Editing a nanobody against a HEPN domain protein

The surface covered by this nanobody was a mostly helical face of a HEPN domain-containing protein from Actinomycetes, where aromatic and aliphatic side chains lay among acidic and polar ones. Both the CDR loops and the framework of the nanobody rested against it.

Target sequence: MPVDDLIRRVAVDRLELSATHLSAADHLLRESRFRMCVGRFYYAMYHVARAAAFVAFRGDDYERHAVLPQNLPSDLRDVDALSQDLQFARLLRNDADYDPYPASDQVWEADARGLSATASSFCAVVEQFVRSELESGI

Starting nanobody: QVQLVESGGGLVQAGGSLRLSCVVSGSISDTDTFGWYRQAPGKQRELVAAIRPGDRTLYVDSVKGRFTISKDNAKKTVYLQMNSLKPEDTADYFCNLGEFFGSIGSVWGQGTQVTVSS

The two are predicted to dock like this:
């Protein structure tokens, strides 16, 4: 398989994985499963960001959660804001997964709704970048 | 319009402490999210700590147990207490005011320099 065809296939798979997480997160939010949807929104952002890094750097996708936000492609529109949003989302997901306090799911509603808006905007912008890169150079 | 002014930076030896202050023009709302970010030379700005509605805090792993974010509504001030400082903490520190989540459309201060010597 030519390298460009492999890069395209991996990038598209990551876009599909991102969309799967985003759809799951939206479903959980509609069911008022606030704490659980935080992780799904974050992983939607994470996977589309990996796709962007992969196409921009021709196979280096910065899979480590702590490193990826600071290595987004510089050609992304508003890349500094996207980096900051991904950093915030990662810490919010870490809290949602591991902080035993507070235990009540209801206290996560504001976080989940704010992250829903952020994740939707982030994924749309970054997916557009990935598809544009695949169209013009791969 | 809300303005943020940071202060409290300076030179400190490793193991020392500093308290950063961020004075807010206008009132602090219970619905506001405040963050402290830092930027070392040649690096992108990184989130250090945030305080969200309900006074719920977030910290990056490298500062957990050493740094504390807090706010004082009467003084219209957001703080970052930094203890057990390391040379790796050397950076410009910026206060940020955003909506519940995300930094798009947020307000930034001008920053205050922290230098930690070995």
């Amino acid at each position: 398989m030519p390298v460009d065809d492999l890069i395209r296939r991996v990038a598209v798979d990551r876009l599909e994985l991102s969309a799967t997480h985003l759809s799951a997160a939206d479903h959980l939010l509609r069911e008022s499963r606030f704490r659980m949807c935080v992780g799904r929104f974050y992983y939607a952002m994470y996977h589309v960001a990996r796709a962007a890094a992969f196409v921009a750097f021709r196979g280096d996708d910065y899979e480590r959660h702590a490193v990826l936000p600071q290595n987004l492609p510089s050609d992304l529109r508003d890349v500094d804001a996207l980096s900051q949003d991904l950093q915030f989302a990662r810490l919010l997901r870490n809290d949602a997964d591991y902080d035993p306090y507070p235990a009540s799911d209801q206290v996560w509603e504001a976080d989940a709704r704010g992250l829903s808006a952020t994740a939707s905007s982030f994924c749309a912008v970054v997916e557009q970048f990935v598809r544009s890169e695949l169209e013009s150079g791969i | 319009q809300v303005q943020l002014v940071e202060s409290g930076g300076g030179l400190v030896q490793a193991g020392g402490s500093l308290r950063l202050s961020c004075v807010v023009s206008g009132s602090i709302s219970d619905t506001d999210t405040f963050g402290w970010y830092r930027q070392a030379p040649g690096k992108q700005r990184e989130l250090v700590a945030a305080i969200r509605p309900g006074d719920r805090t977030l910290y990056v792993d490298s500062v957990k147990g050493r740094f504390t974010i807090s706010k004082d509504n009467a003084k219209k001030t957001v703080y970052l207490q930094m203890n057990s400082l390391k040379p790796e903490d050397t950076a410009d520190y910026f206060c940020n005011l955003g909506e519940f989540f995300g930094s798009i459309g947020s307000v930034w201060g001008q920053g205050t320099q922290v230098t930690v010597s070995s």

Residues are numbered sequentially along each chain, not by an antibody scheme. Every structure and binding effect described here was predicted by computer, not measured. Each design was made from, and compared with, the best one so far, called the reference, which was initially the starting nanobody.

Design 1. The edit F101->Y changed a CDR3 ring that lay against target F88, A89, L92, L115 and T118. It was predicted to be neutral, and the reference stayed. The tyrosine contacted target G114 instead of that largely nonpolar patch. The added hydroxyl may have repositioned the ring, though the contacts did not explain why this cost so little.

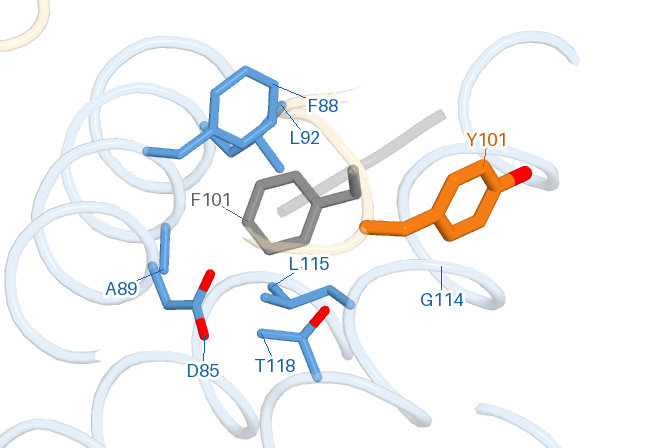
F101->Y near target F88, L92 and G114, with the old side chain gray, the new one orange and target residues blue. Only one of the repeated predictions is pictured each time, with dashes for its possible hydrogen bonds; some don't hold up in repeat predictions, and the text doesn't count them.

Design 2. In CDR2, R52->A replaced an arginine that leaned on target F88 and formed a salt bridge with target D111. Predicted binding was far weaker, and the edit was dropped. The nanobody could no longer be placed reliably on the target. Alanine has neither reach nor charge, so it probably removed an anchor joining the aromatic and acidic parts of the site.

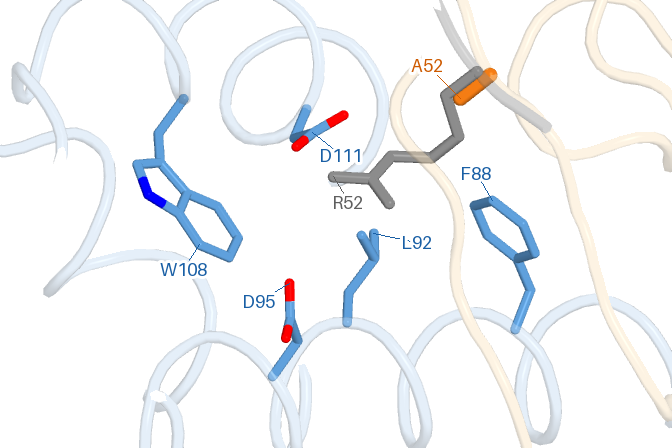
R52->A with target F88, L92 and D111.

Design 3. T57->S/F101->E changed a CDR2 threonine that grazed target D95, along with the CDR3 ring on the nonpolar patch. Computed binding went down sharply, so neither edit was kept. S57 made no lasting contact and E101 only brushed target D111 and G114, although binder R52 gained a salt bridge to target D95. A carboxylate probably suited this greasy, acid-bordered spot poorly, but the two edits were not tested separately.

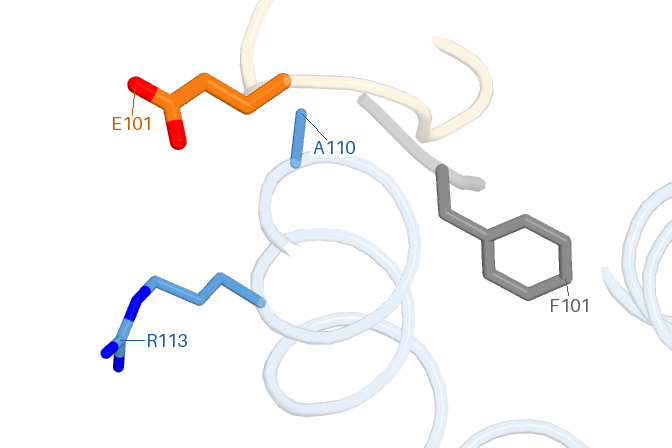
F101->E with target A110 and R113, the old binder laid onto the new pose.

Design 4. T33->V/F101->Y paired a change in CDR1, where threonine touched target F88, with the tyrosine substitution at the ring beside target F88 and L92. The predicted effect was positive, and this became the reference. V33 still met F88, Y101 lay against target F88, A110, D111 and G114, and binder R52 lost its contact with F88. Valine trades threonine's hydroxyl for a methyl, a plausible advantage next to an aromatic ring. Since tyrosine alone had been neutral, the gain likely came from valine or from the pairing.

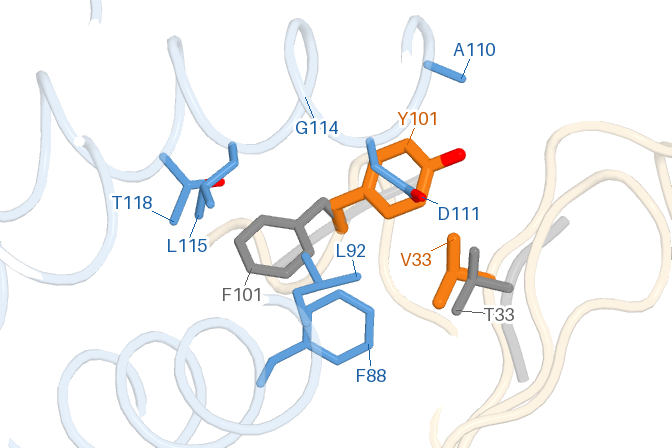
T33->V/F101->Y with target F88, A110, D111 and G114.

Design 5. R52->K altered the CDR2 arginine, which now touched target L92 and D111 and was salt-bridged to the latter. The edit was predicted to be deleterious and was discarded. Lysine kept the salt bridge and lay along target F88 and L92. Together with the alanine result, this suggested that positive charge was useful but insufficient, perhaps because arginine's flat guanidinium group offers more surface and better hydrogen-bond geometry.

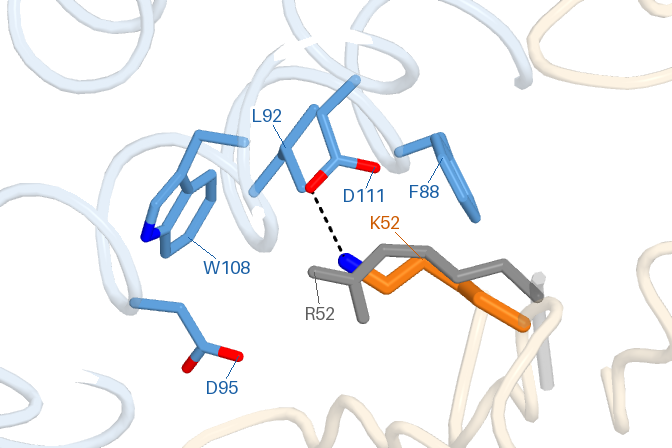
R52->K with target F88, L92 and D111.

Design 6. The CDR3 serine changed by S103->A had only a glancing contact with target D85 in the reference. Computed binding stayed about level, and serine was retained. Alanine touched target A81, and its backbone hydrogen-bonded to D85. The serine hydroxyl thus seemed dispensable, while a methyl alone apparently buried too little surface to matter.

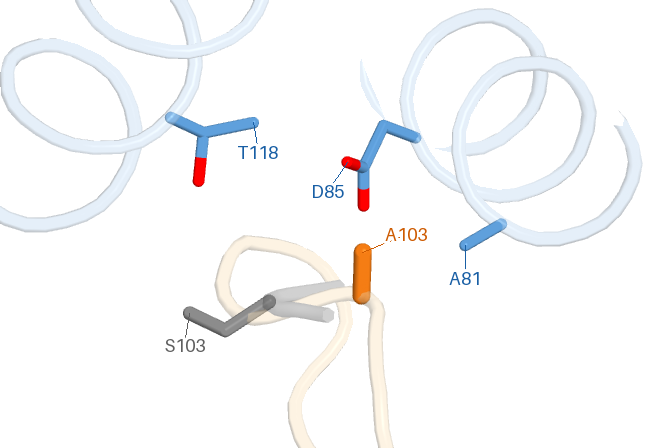
S103->A with target A81 and D85.

Design 7. N96->L/G102->R changed two CDR3 residues, an asparagine with no persistent target contact and a glycine that skimmed target D85. The pair was predicted to be neutral and was not carried forward. L96 remained out of contact, and R102 merely grazed target D85 and T118. Placing a positive charge near an aspartate produced no salt bridge here, which may be why it brought no benefit.

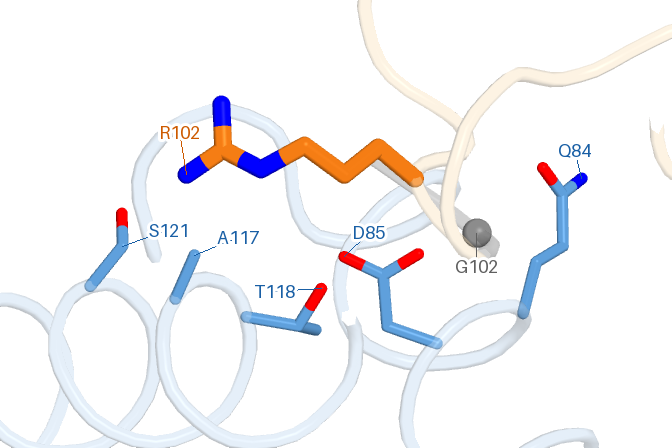
G102->R with target D85 and T118.

Design 8. R52->W/R56->Y replaced both CDR2 arginines that formed salt bridges with target D111. R52 also touched target L92, and R56 hydrogen-bonded to the backbone of target V107. The predicted effect was strongly negative, leaving the reference unchanged. No dependable binding pose emerged. Removing both positive partners of D111 was a likely cause, and the bulky rings may also have fitted badly, but this design could not divide the blame.

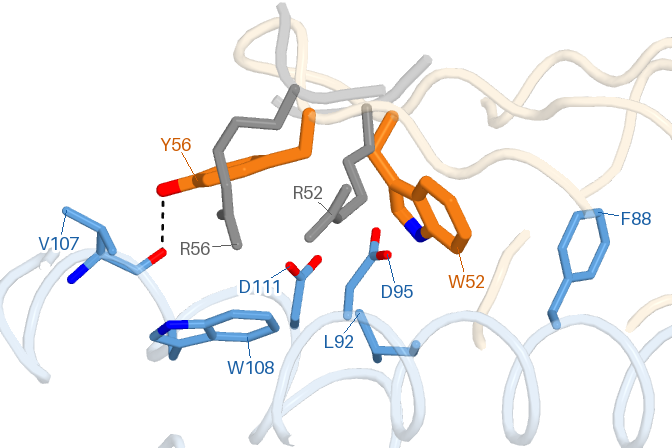
R52->W/R56->Y with target L92, V107 and D111.

Design 9. S103->L returned to the CDR3 serine at the edge of target D85. This edit was expected to help, and the design became the reference. Leucine rested against target A81 and Q84, with a backbone hydrogen bond to D85. Elsewhere on the binder, framework R45 and L47 gained backbone hydrogen bonds to Q84 and CDR2 P53 met target A110, while Q44 left target Q70 and R45 lost its bond to target Q87. Alanine had also reached A81 and D85, so leucine's longer reach to Q84, and the accompanying framework adjustment, probably made the difference.

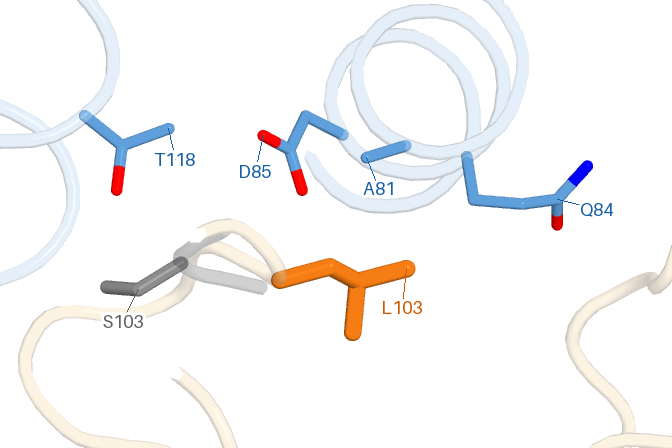
S103->L with target A81, Q84 and D85.

Design 10. F100->Y added a hydroxyl to a CDR3 ring that touched target A117 and whose backbone hydrogen-bonded to target T118. Predicted binding was essentially unchanged, so the edit was set aside. Tyrosine preserved both interactions, and its hydroxyl apparently found no useful partner.

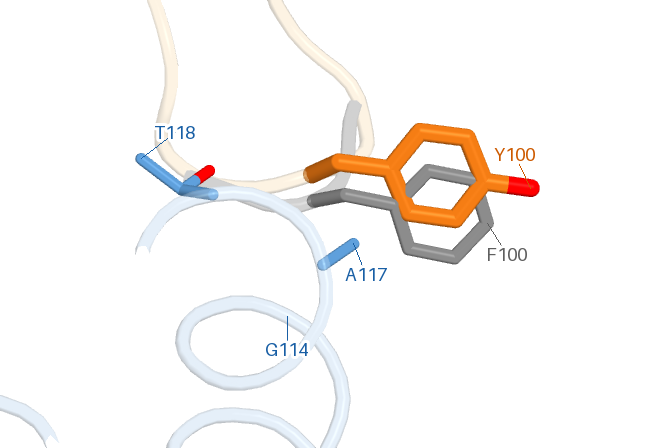
F100->Y with target A117 and T118.

Design 11. I104->V shortened a CDR3 side chain that sat against D78, in a target loop. The edit was expected to hurt, and isoleucine stayed. Valine made only faint contacts with target D78, A81, L82 and D85, and a new contact between binder L58 and target D95 did not compensate. Losing one carbon probably left this end of the interface loosely filled.

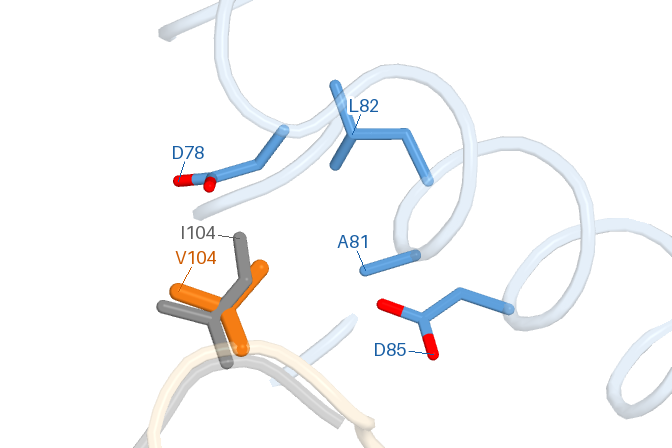
I104->V with target D78, A81 and L82.

Design 12. Y101->H/I104->L changed the same isoleucine beside target D78, plus the CDR3 tyrosine. That tyrosine touched target F88, L92, A110, D111 and G114, and hydrogen-bonded to D111 and, through its backbone, to target T118. Computed binding fell steeply, and both edits were rejected. H101 met target A117 instead, L104 moved to target A81, and the binder framework lost its backbone bonds to target Q84 as L47 shifted toward target Q87 and L91. The smaller, more polar histidine may have failed to hold the central patch, though the differently branched leucine could also have contributed.

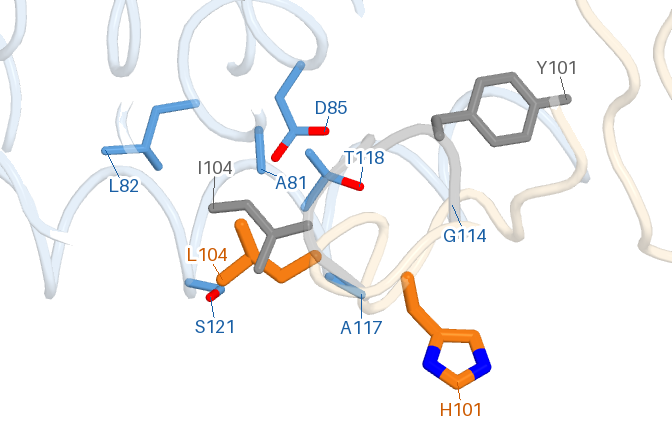
Y101->H/I104->L with target A81, G114 and A117, the old binder laid onto the new pose.

Design 13. F100->G removed the CDR3 ring beside target A117, at a position whose backbone bonded to target T118. The edit was predicted to be beneficial, making this the reference. Glycine had no stable target contact, and binder Y101 also lost its backbone bond to T118, so the contacts did not account for the gain. Possibly glycine's flexibility let the loop settle with less strain than either aromatic residue allowed.

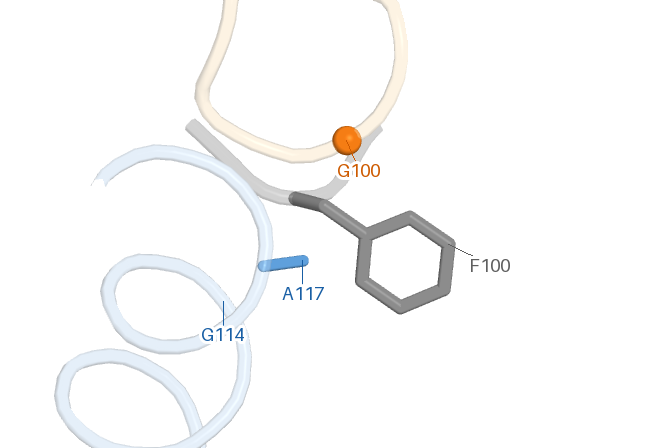
F100->G with target G114 and A117.

Design 14. L58->W/G102->Q changed a CDR2 leucine nestled against target F88, L91 and L92, and a CDR3 glycine whose backbone now hydrogen-bonded to target T118. Predicted binding was much weaker, and the reference stood. The nanobody shifted, leaving W58 on L91 alone and Q102 without a lasting contact. Binder Y101 moved from target F88 and L92 to R113, and binder L47 lost its bond to target Q84. Either larger side chain could have crowded the interface and displaced the nanobody.

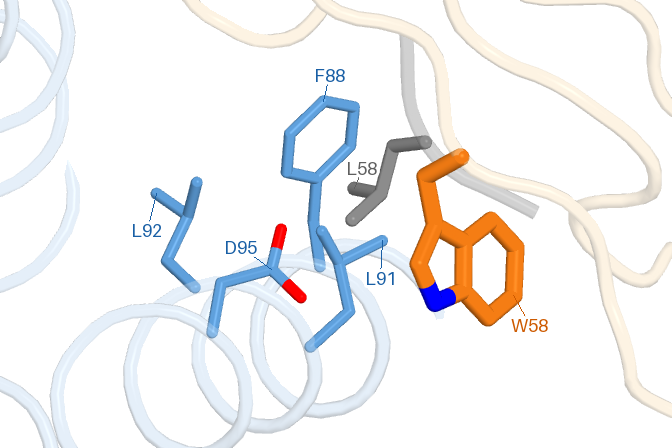
L58->W with target F88, L91 and L92.

Design 15. R56->Y replaced the CDR2 arginine that salt-bridged to target D111, touched target W108 and hydrogen-bonded to the backbone of target V107. The predicted effect was negligible, and the edit was not adopted. Tyrosine lay against target P102 and V107, while binder R52 regained F88 and sat less closely against D111. New nonpolar contact may have offset the lost salt bridge. This tolerance pointed to R52->W as the main problem in design 8, although the reference had changed since then.

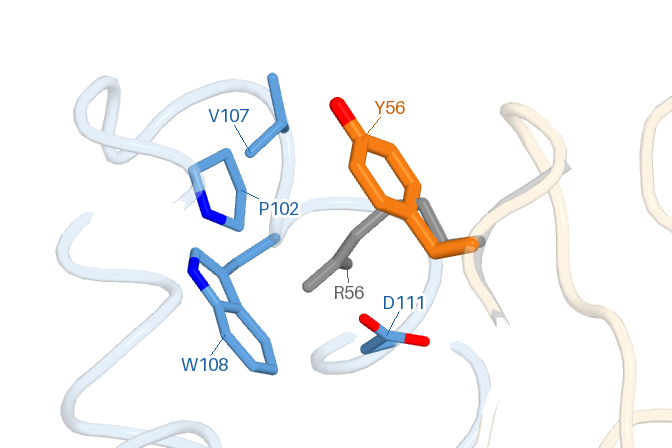
R56->Y with target P102, V107, W108 and D111.

The best overall was design 13, carrying T33->V/F100->G/F101->Y/S103->L. Its interface was modelled with confidence, and its predicted binding was far stronger than that of the starting nanobody.

Final nanobody: QVQLVESGGGLVQAGGSLRLSCVVSGSISDTDVFGWYRQAPGKQRELVAAIRPGDRTLYVDSVKGRFTISKDNAKKTVYLQMNSLKPEDTADYFCNLGEGYGLIGSVWGQGTQVTVSS

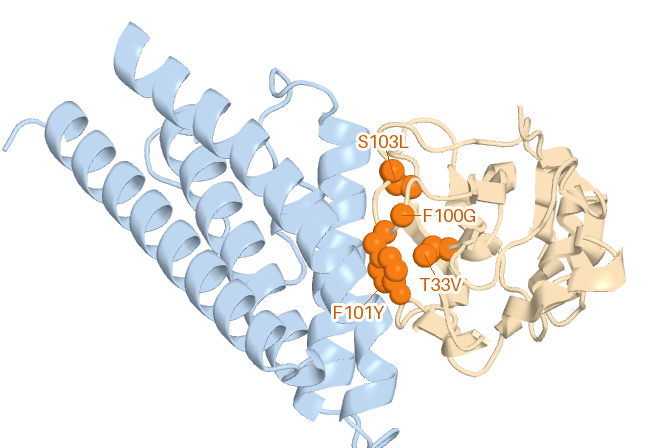
The whole final complex, with the target pale blue, the binder pale orange and side chains that differ from the start as orange spheres.

For this target, the predictions favored a nonpolar cluster around target F88 and L92, supplied by binder V33, L47, A50, L58 and a six-membered aromatic ring at 101. Next to it, target D111 was best served by arginine at binder position 52, whereas position 56 also accepted tyrosine. Toward target D78, A81 and Q84, they favored sizeable aliphatic side chains, leucine at binder 103 and isoleucine at 104, with framework R45 and L47 making backbone hydrogen bonds to Q84. Glycine was preferred to a ring at binder 100.

The predictions argued against replacing binder R52, even with lysine, and against shortening I104. Glutamate or histidine at 101, and added bulk at 58 and 102 together, also warrant caution, although each was seen only in a design with paired edits.